Side-chain edits in a minibinder against a DUF721 domain-containing protein

The target, a DUF721 domain-containing protein from Gammaproteobacteria: MAVEFNRVKEGEFLRLLKTRAINKVIANQSTERNKFHVIAIIANTQTAFTVRHGRVDELRTWRLDQLAALLNKHGVTRFDVQMRGYSDSKK

The starting minibinder, 82 residues long: NELAEAIPANGFVPTDLSSAKAIRRSIRRAKRRIRILKRIRRREGATAEIDSLIPFLEMIIIILRGELPKKEAEEAAEALKQ

The site lies mostly on the target's strands. It includes the stretch from A2 to R7, the nonpolar I26 and I39, the polar N28, H37, T50 and Q82, and the charged K24 and D80. Target loops supply M1, D57, L59 and R84, and a helix supplies D88. All structures and binding outcomes here are computed, not measured.

Each variant makes one edit to the template, meaning the best design so far. The first template is the starting design, which cannot be placed on the target with confidence.

L17F, in a binder loop, is a probable wash for predicted binding, and the template stays. An aromatic ring replaces a branched aliphatic side chain, but neither design docks reliably enough for its contacts to be read.

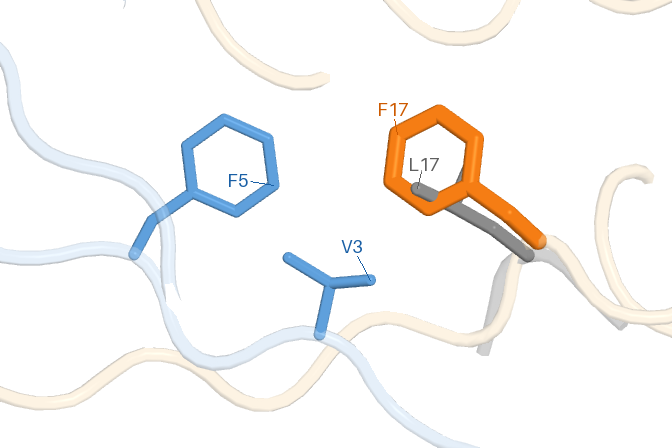
Binder edit L17F near target V3 and F5, with the old side chain in gray, the new one in orange and target residues in blue. The close-ups each come from a single predicted structure, whose polar contacts are dashed; the text counts only contacts that most of the models share.

The M59L variant, edited in binder helix 3, brings no predicted gain or loss and is set aside. Leucine keeps methionine's hydrophobic character in a less flexible form, and the binder's placement remains uncertain.

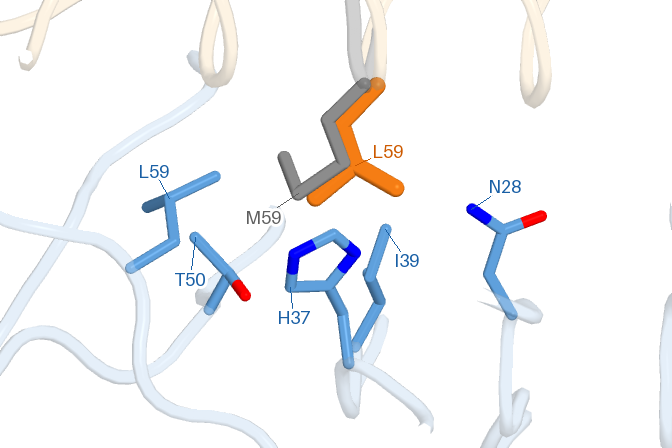
Binder edit M59L beside the target's N28, H37, I39, T50 and L59.

Predicted binding after T15L is worse than that of the template, so threonine stays. The edit removes a hydroxyl and a beta-branched shape from binder strand 1. Strands generally favor that shape, which may matter here, though no dependable pose supports the idea.

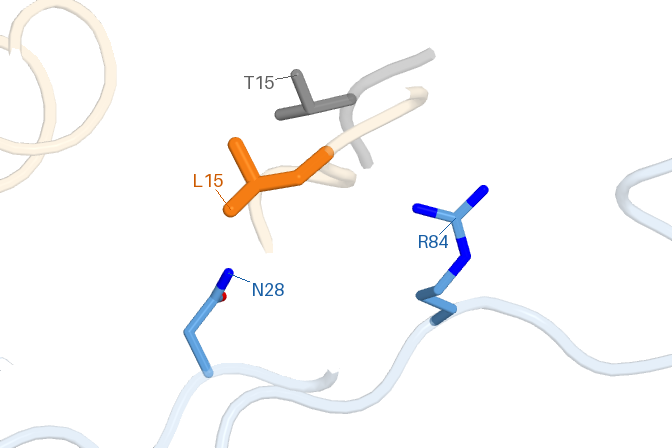
Binder edit T15L near target N28 and R84, with the old binder laid onto the new pose.

D16Y, next along the same strand, is a probable impairment in the prediction and is not kept. It trades a small acidic side chain for a large aromatic one. With the docking unresolved, the loss cannot be traced to a contact.

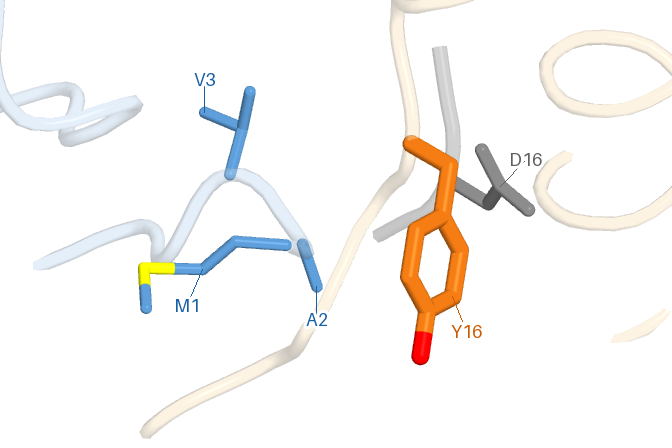
Binder edit D16Y near target M1, A2 and V3.

The M59Y variant is dropped, as it is predicted to bind worse. A rigid ring with a polar tip replaces a flexible chain on helix 3, and neither model is certain enough to show why that hurts.

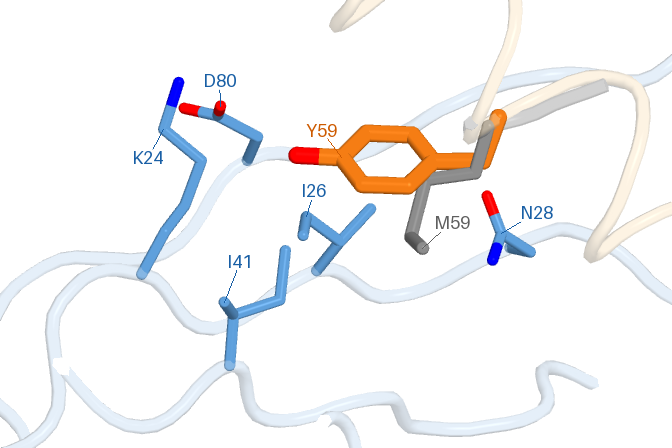
Binder edit M59Y near target K24, I26, N28, I41 and D80, with the old binder superposed on the new pose.

Modelled binding after G66K is worse than the template's, and glycine is retained. Lysine adds length and positive charge where helix 3 had no side chain, but the binder still finds no well-defined position.

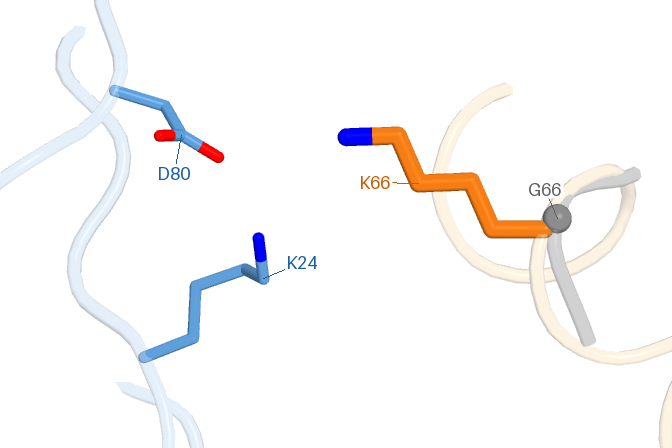
Binder edit G66K near target K24 and D80, with the old binder overlaid on the new pose.

I63K probably impairs predicted binding and is also discarded. It turns a hydrophobic position on helix 3 into a positively charged one, again without a trustworthy pose to explain the result.

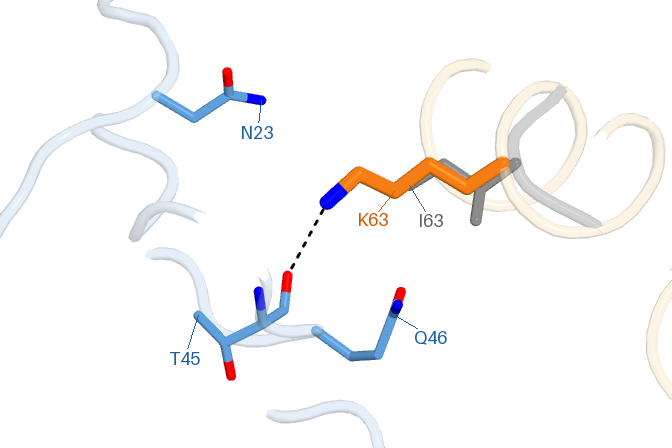
Binder edit I63K near target N23, T45 and Q46, with the old binder aligned to the new pose.

The I62E variant is a keeper, predicted to bind far better, and becomes the template. The binder now takes a confident pose, in which E62 on helix 3 rests against target R84. An acidic side chain plausibly suits the neighborhood of an arginine better than isoleucine does, although no salt bridge is seen and the like charge of target D88 is close. Removing a hydrophobic side chain here may also help to single out one docking orientation.

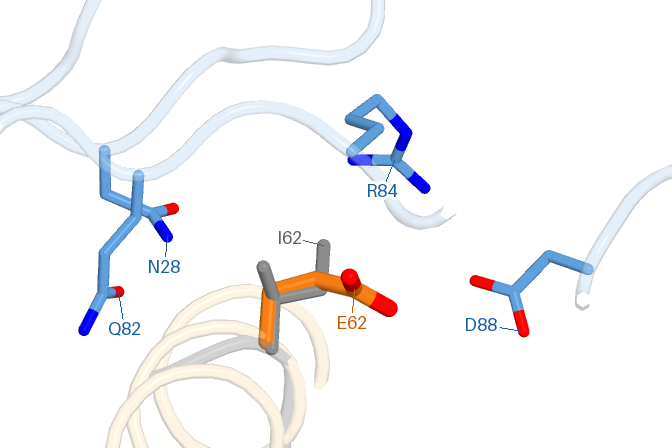
Binder edit I62E with target N28, Q82, R84 and D88.

Predicted binding after F56W is far worse than that of the template, so phenylalanine stays. On helix 3, binder F56 lies against target F5, N6, R7 and T50. Tryptophan keeps these partners and also reaches target L59, but binder L17 loses its backbone hydrogen bond to target M1, and binder E62 is no longer close to target D88. The larger ring probably shifts the binder, at a cost that neither the added contact nor the separation of like charges repays.

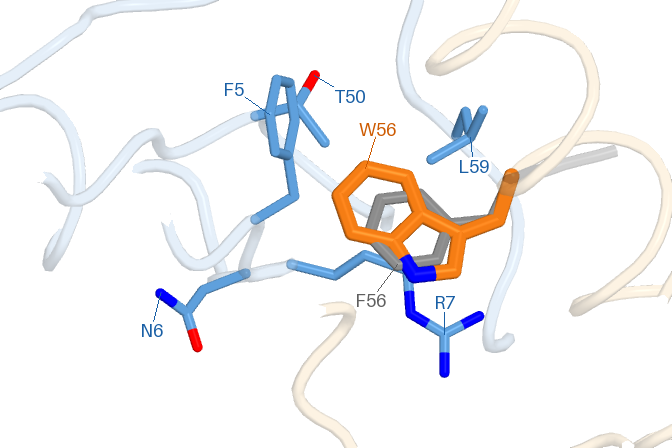
Binder edit F56W among target F5, N6, R7, T50 and L59.

S52Q is a probable wash in the prediction and is not carried forward. Binder S52, on helix 3, hydrogen-bonds to target R7 and touches target D57. Glutamine keeps only the D57 contact, and a salt bridge from binder R65 to target D88 also disappears. These polar links appear to contribute little, perhaps because water can replace them.

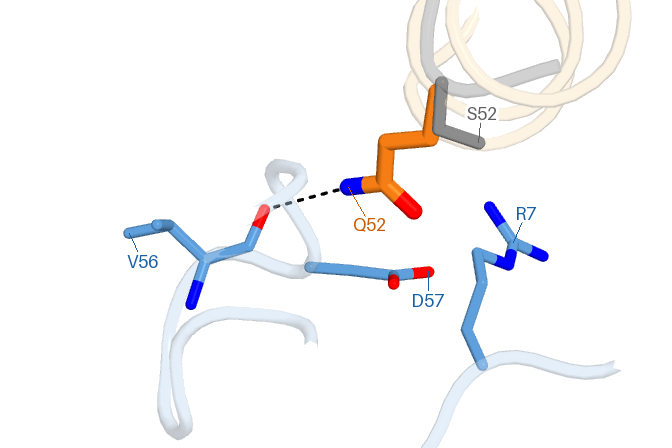
Binder edit S52Q near target R7, V56 and D57.

The V13I variant shows no computed gain or loss, leaving the template unchanged. In binder strand 1, both residues make the same backbone-to-backbone hydrogen bond with target F5. Isoleucine is hydrophobic and beta-branched like valine, so it presumably supports the strand equally well.

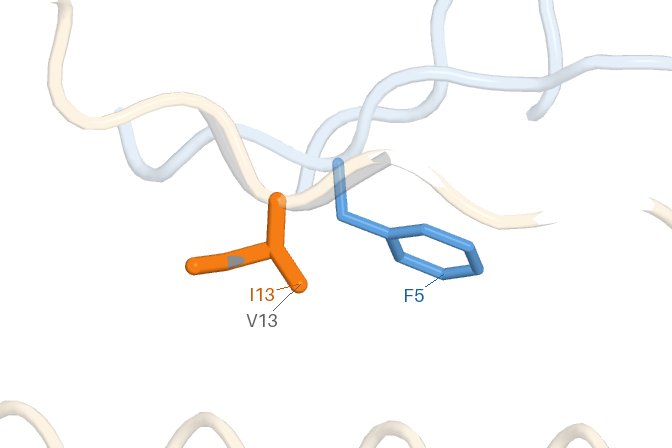
Binder edit V13I beside target F5.

Predicted binding after F12K is better than the template's, and the edit joins I62E. This binder loop position contacts target E4 and N6 with either side chain, while the neighboring binder G11 gains a backbone hydrogen bond to target R7. An acid and an amide are likely better company for lysine than for a phenyl ring, even though no salt bridge is modelled.

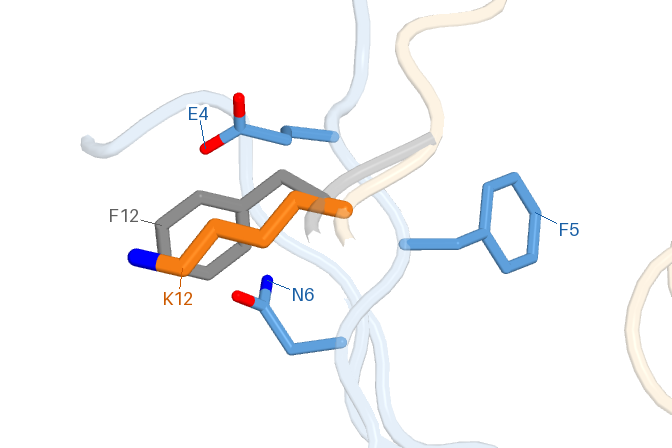
Binder edit F12K next to target E4, F5 and N6.

I63V is a probable improvement in predicted binding and enters the template. On helix 3, isoleucine meets target F5, I26, N28 and I39. Valine, one carbon smaller, gives up I26 and keeps the others. The contacts alone do not explain the gain, but the smaller side chain may let the helix settle more comfortably against the target's strands.

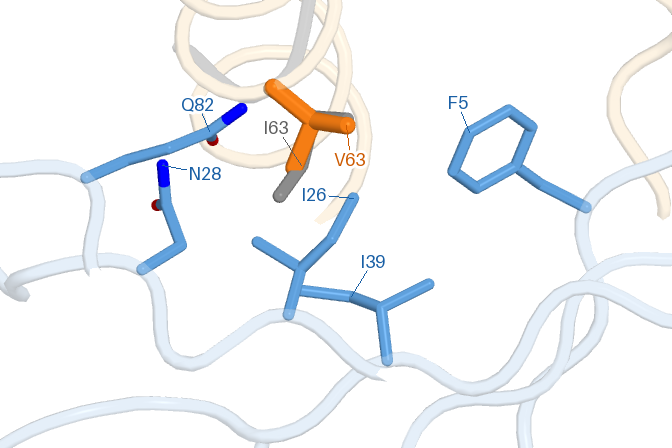
Binder edit I63V with target F5, I26, N28, I39 and Q82.

The V63A variant is dropped, with weaker binding predicted. Alanine loses target F5 and only grazes N28 and I39, and binder E67 loses its hydrogen bond to target Q82. A new backbone hydrogen bond from binder M59 to target N28 and a contact between binder R65 and target D88 do not compensate. Position 63 seems to have a preferred size, with isoleucine somewhat too large and alanine too small.

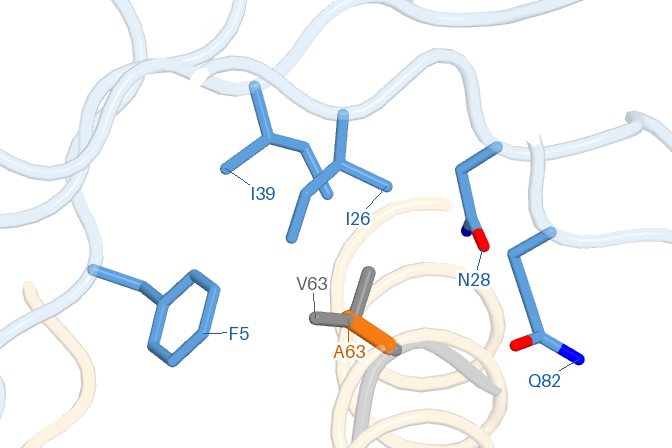
Binder edit V63A with target F5, I26, N28, I39 and Q82.

Computed binding after L53F is better than that of the template, and the edit is adopted. Leucine on helix 3 scarcely reaches target R7, whereas phenylalanine packs against it. An aromatic face suits arginine's flat, positively charged end, which may account for the gain. It comes despite the loss of two hydrogen bonds, from the binder's G11 backbone to target R7 and from binder S52 to target D57.

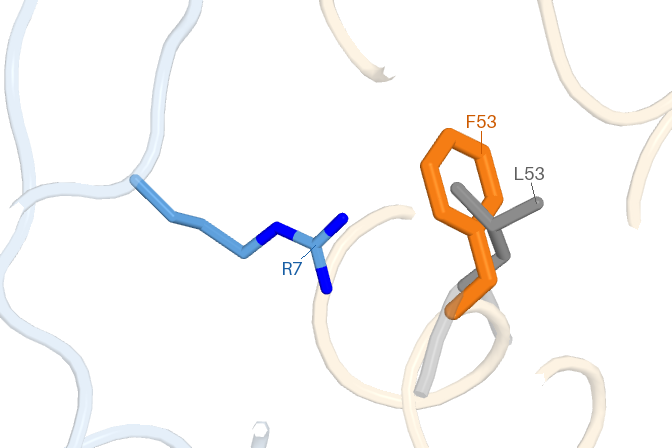
Binder edit L53F beside target R7.

M59Y, now made in a template with a defined pose, is predicted to be a large impairment and is rejected. Methionine nestles among the target's H37, I39, T50 and L59. Tyrosine keeps all of these and adds both packing and a hydrogen bond with target N28, so lost contacts are not the explanation. The rigid ring may simply fit poorly where methionine can bend to match the surface.

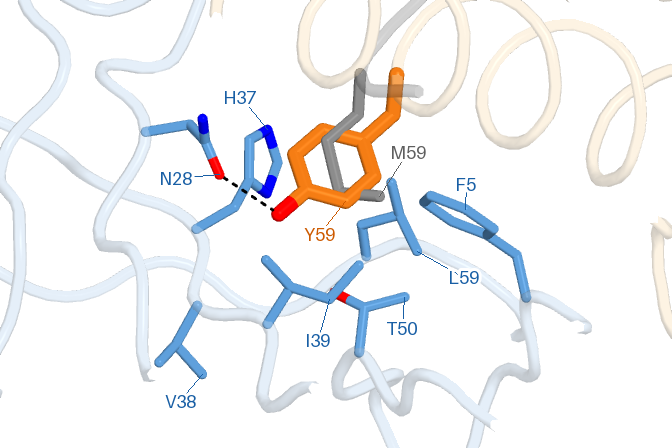
Binder edit M59Y among the target's F5, N28, H37, V38, I39, T50 and L59.

The V13Q variant is dropped, as it is expected to bind far worse. Its backbone hydrogen bond with target F5 survives, and binder G11 regains its bond to target R7, but binder T15 loses a hydrogen bond to the backbone of target V3. Since isoleucine is tolerated at position 13, a reasonable inference is that the strand needs a hydrophobic, beta-branched residue there to pair well with the target.

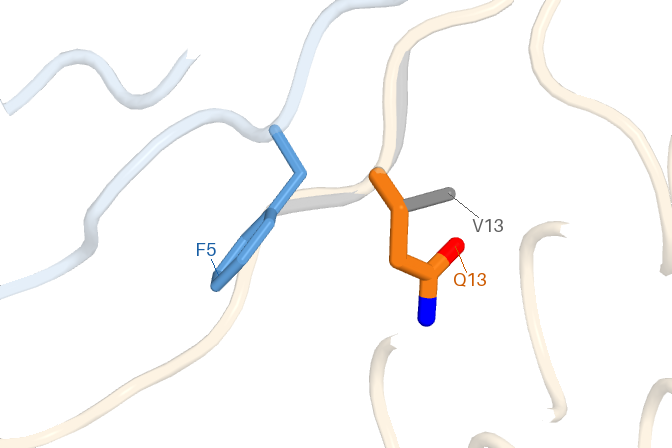
Binder edit V13Q beside target F5.

Predicted binding after M59I is far worse than the template's, so methionine remains. Isoleucine still touches target H37 and I39 but no longer reaches target T50 and L59. Elsewhere, binder E62 gains a backbone hydrogen bond to target Q82 and binder V63 meets target I26, without rescuing the design. Together with the tyrosine result, this suggests that the position needs both reach and flexibility.

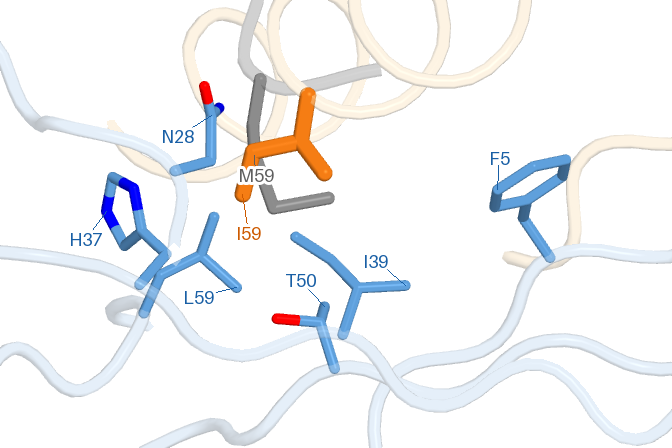
Binder edit M59I among the target's F5, N28, H37, I39, T50 and L59.

S52K is a probable wash for modelled binding, and serine is kept. Lysine preserves the contact with target D57 and adds a hydrogen bond to the backbone of target V56, while binder R65 forms a salt bridge with target D88. As with glutamine at this position, the polar links change and the outcome does not, which suggests that they carry little of the interface.

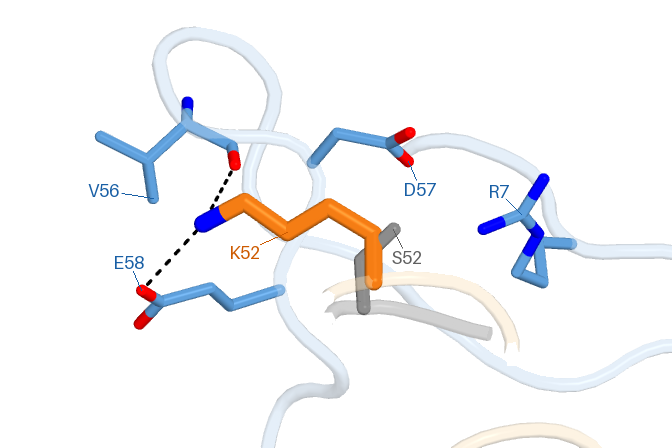
Binder edit S52K near target R7, V56, D57 and E58.

The best design overall carries F12K/L53F/I62E/I63V and is predicted to bind far better than the start, with a confidently modelled interface.

Its sequence: NELAEAIPANGKVPTDLSSAKAIRRSIRRAKRRIRILKRIRRREGATAEIDSFIPFLEMIIEVLRGELPKKEAEEAAEALKQ

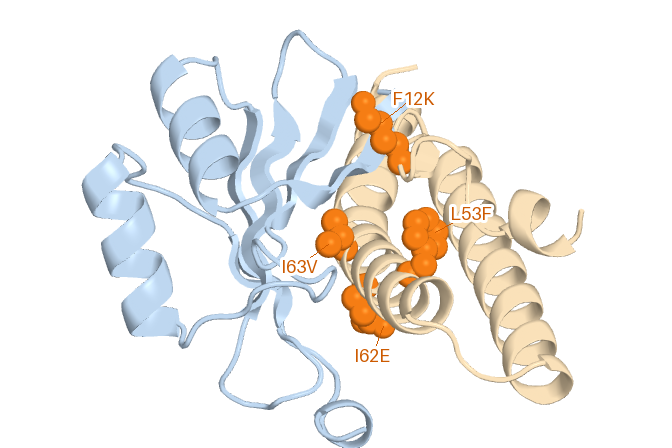
The whole final complex, with the target in pale blue, the binder in pale orange and the side chains of F12K/L53F/I62E/I63V as orange spheres.

Against this target, the predictions favor a binder that combines strand pairing with a closely fitted helix. Binder V13, T15 and L17 make backbone hydrogen bonds with target F5, V3 and M1, respectively. Position 13 does best with valine or isoleucine and poorly with glutamine, while position 12, beside target E4 and N6, prefers lysine to phenylalanine.

On helix 3, the favored side chains are phenylalanine at 53 against target R7, phenylalanine at 56 against target F5 to R7 and T50, methionine at 59 spanning the target's H37, I39, T50 and L59, and valine at 63 against target F5, N28 and I39. Binder I60 adds packing on target F5. Fit appears to matter more than added contacts, and the predictions argue against both extra bulk (tryptophan at 56, tyrosine at 59) and too little reach (isoleucine at 59, alanine at 63).

Around this core, the predictions strongly favor glutamate over isoleucine at binder position 62, next to target R84. Binder E67 and K70 form salt bridges with target K24 and D80, respectively, though each also lies near a like charge and no variant tests them directly. Binder position 52 accepts serine, glutamine or lysine about equally, so extra polar bonds there are not expected to strengthen binding.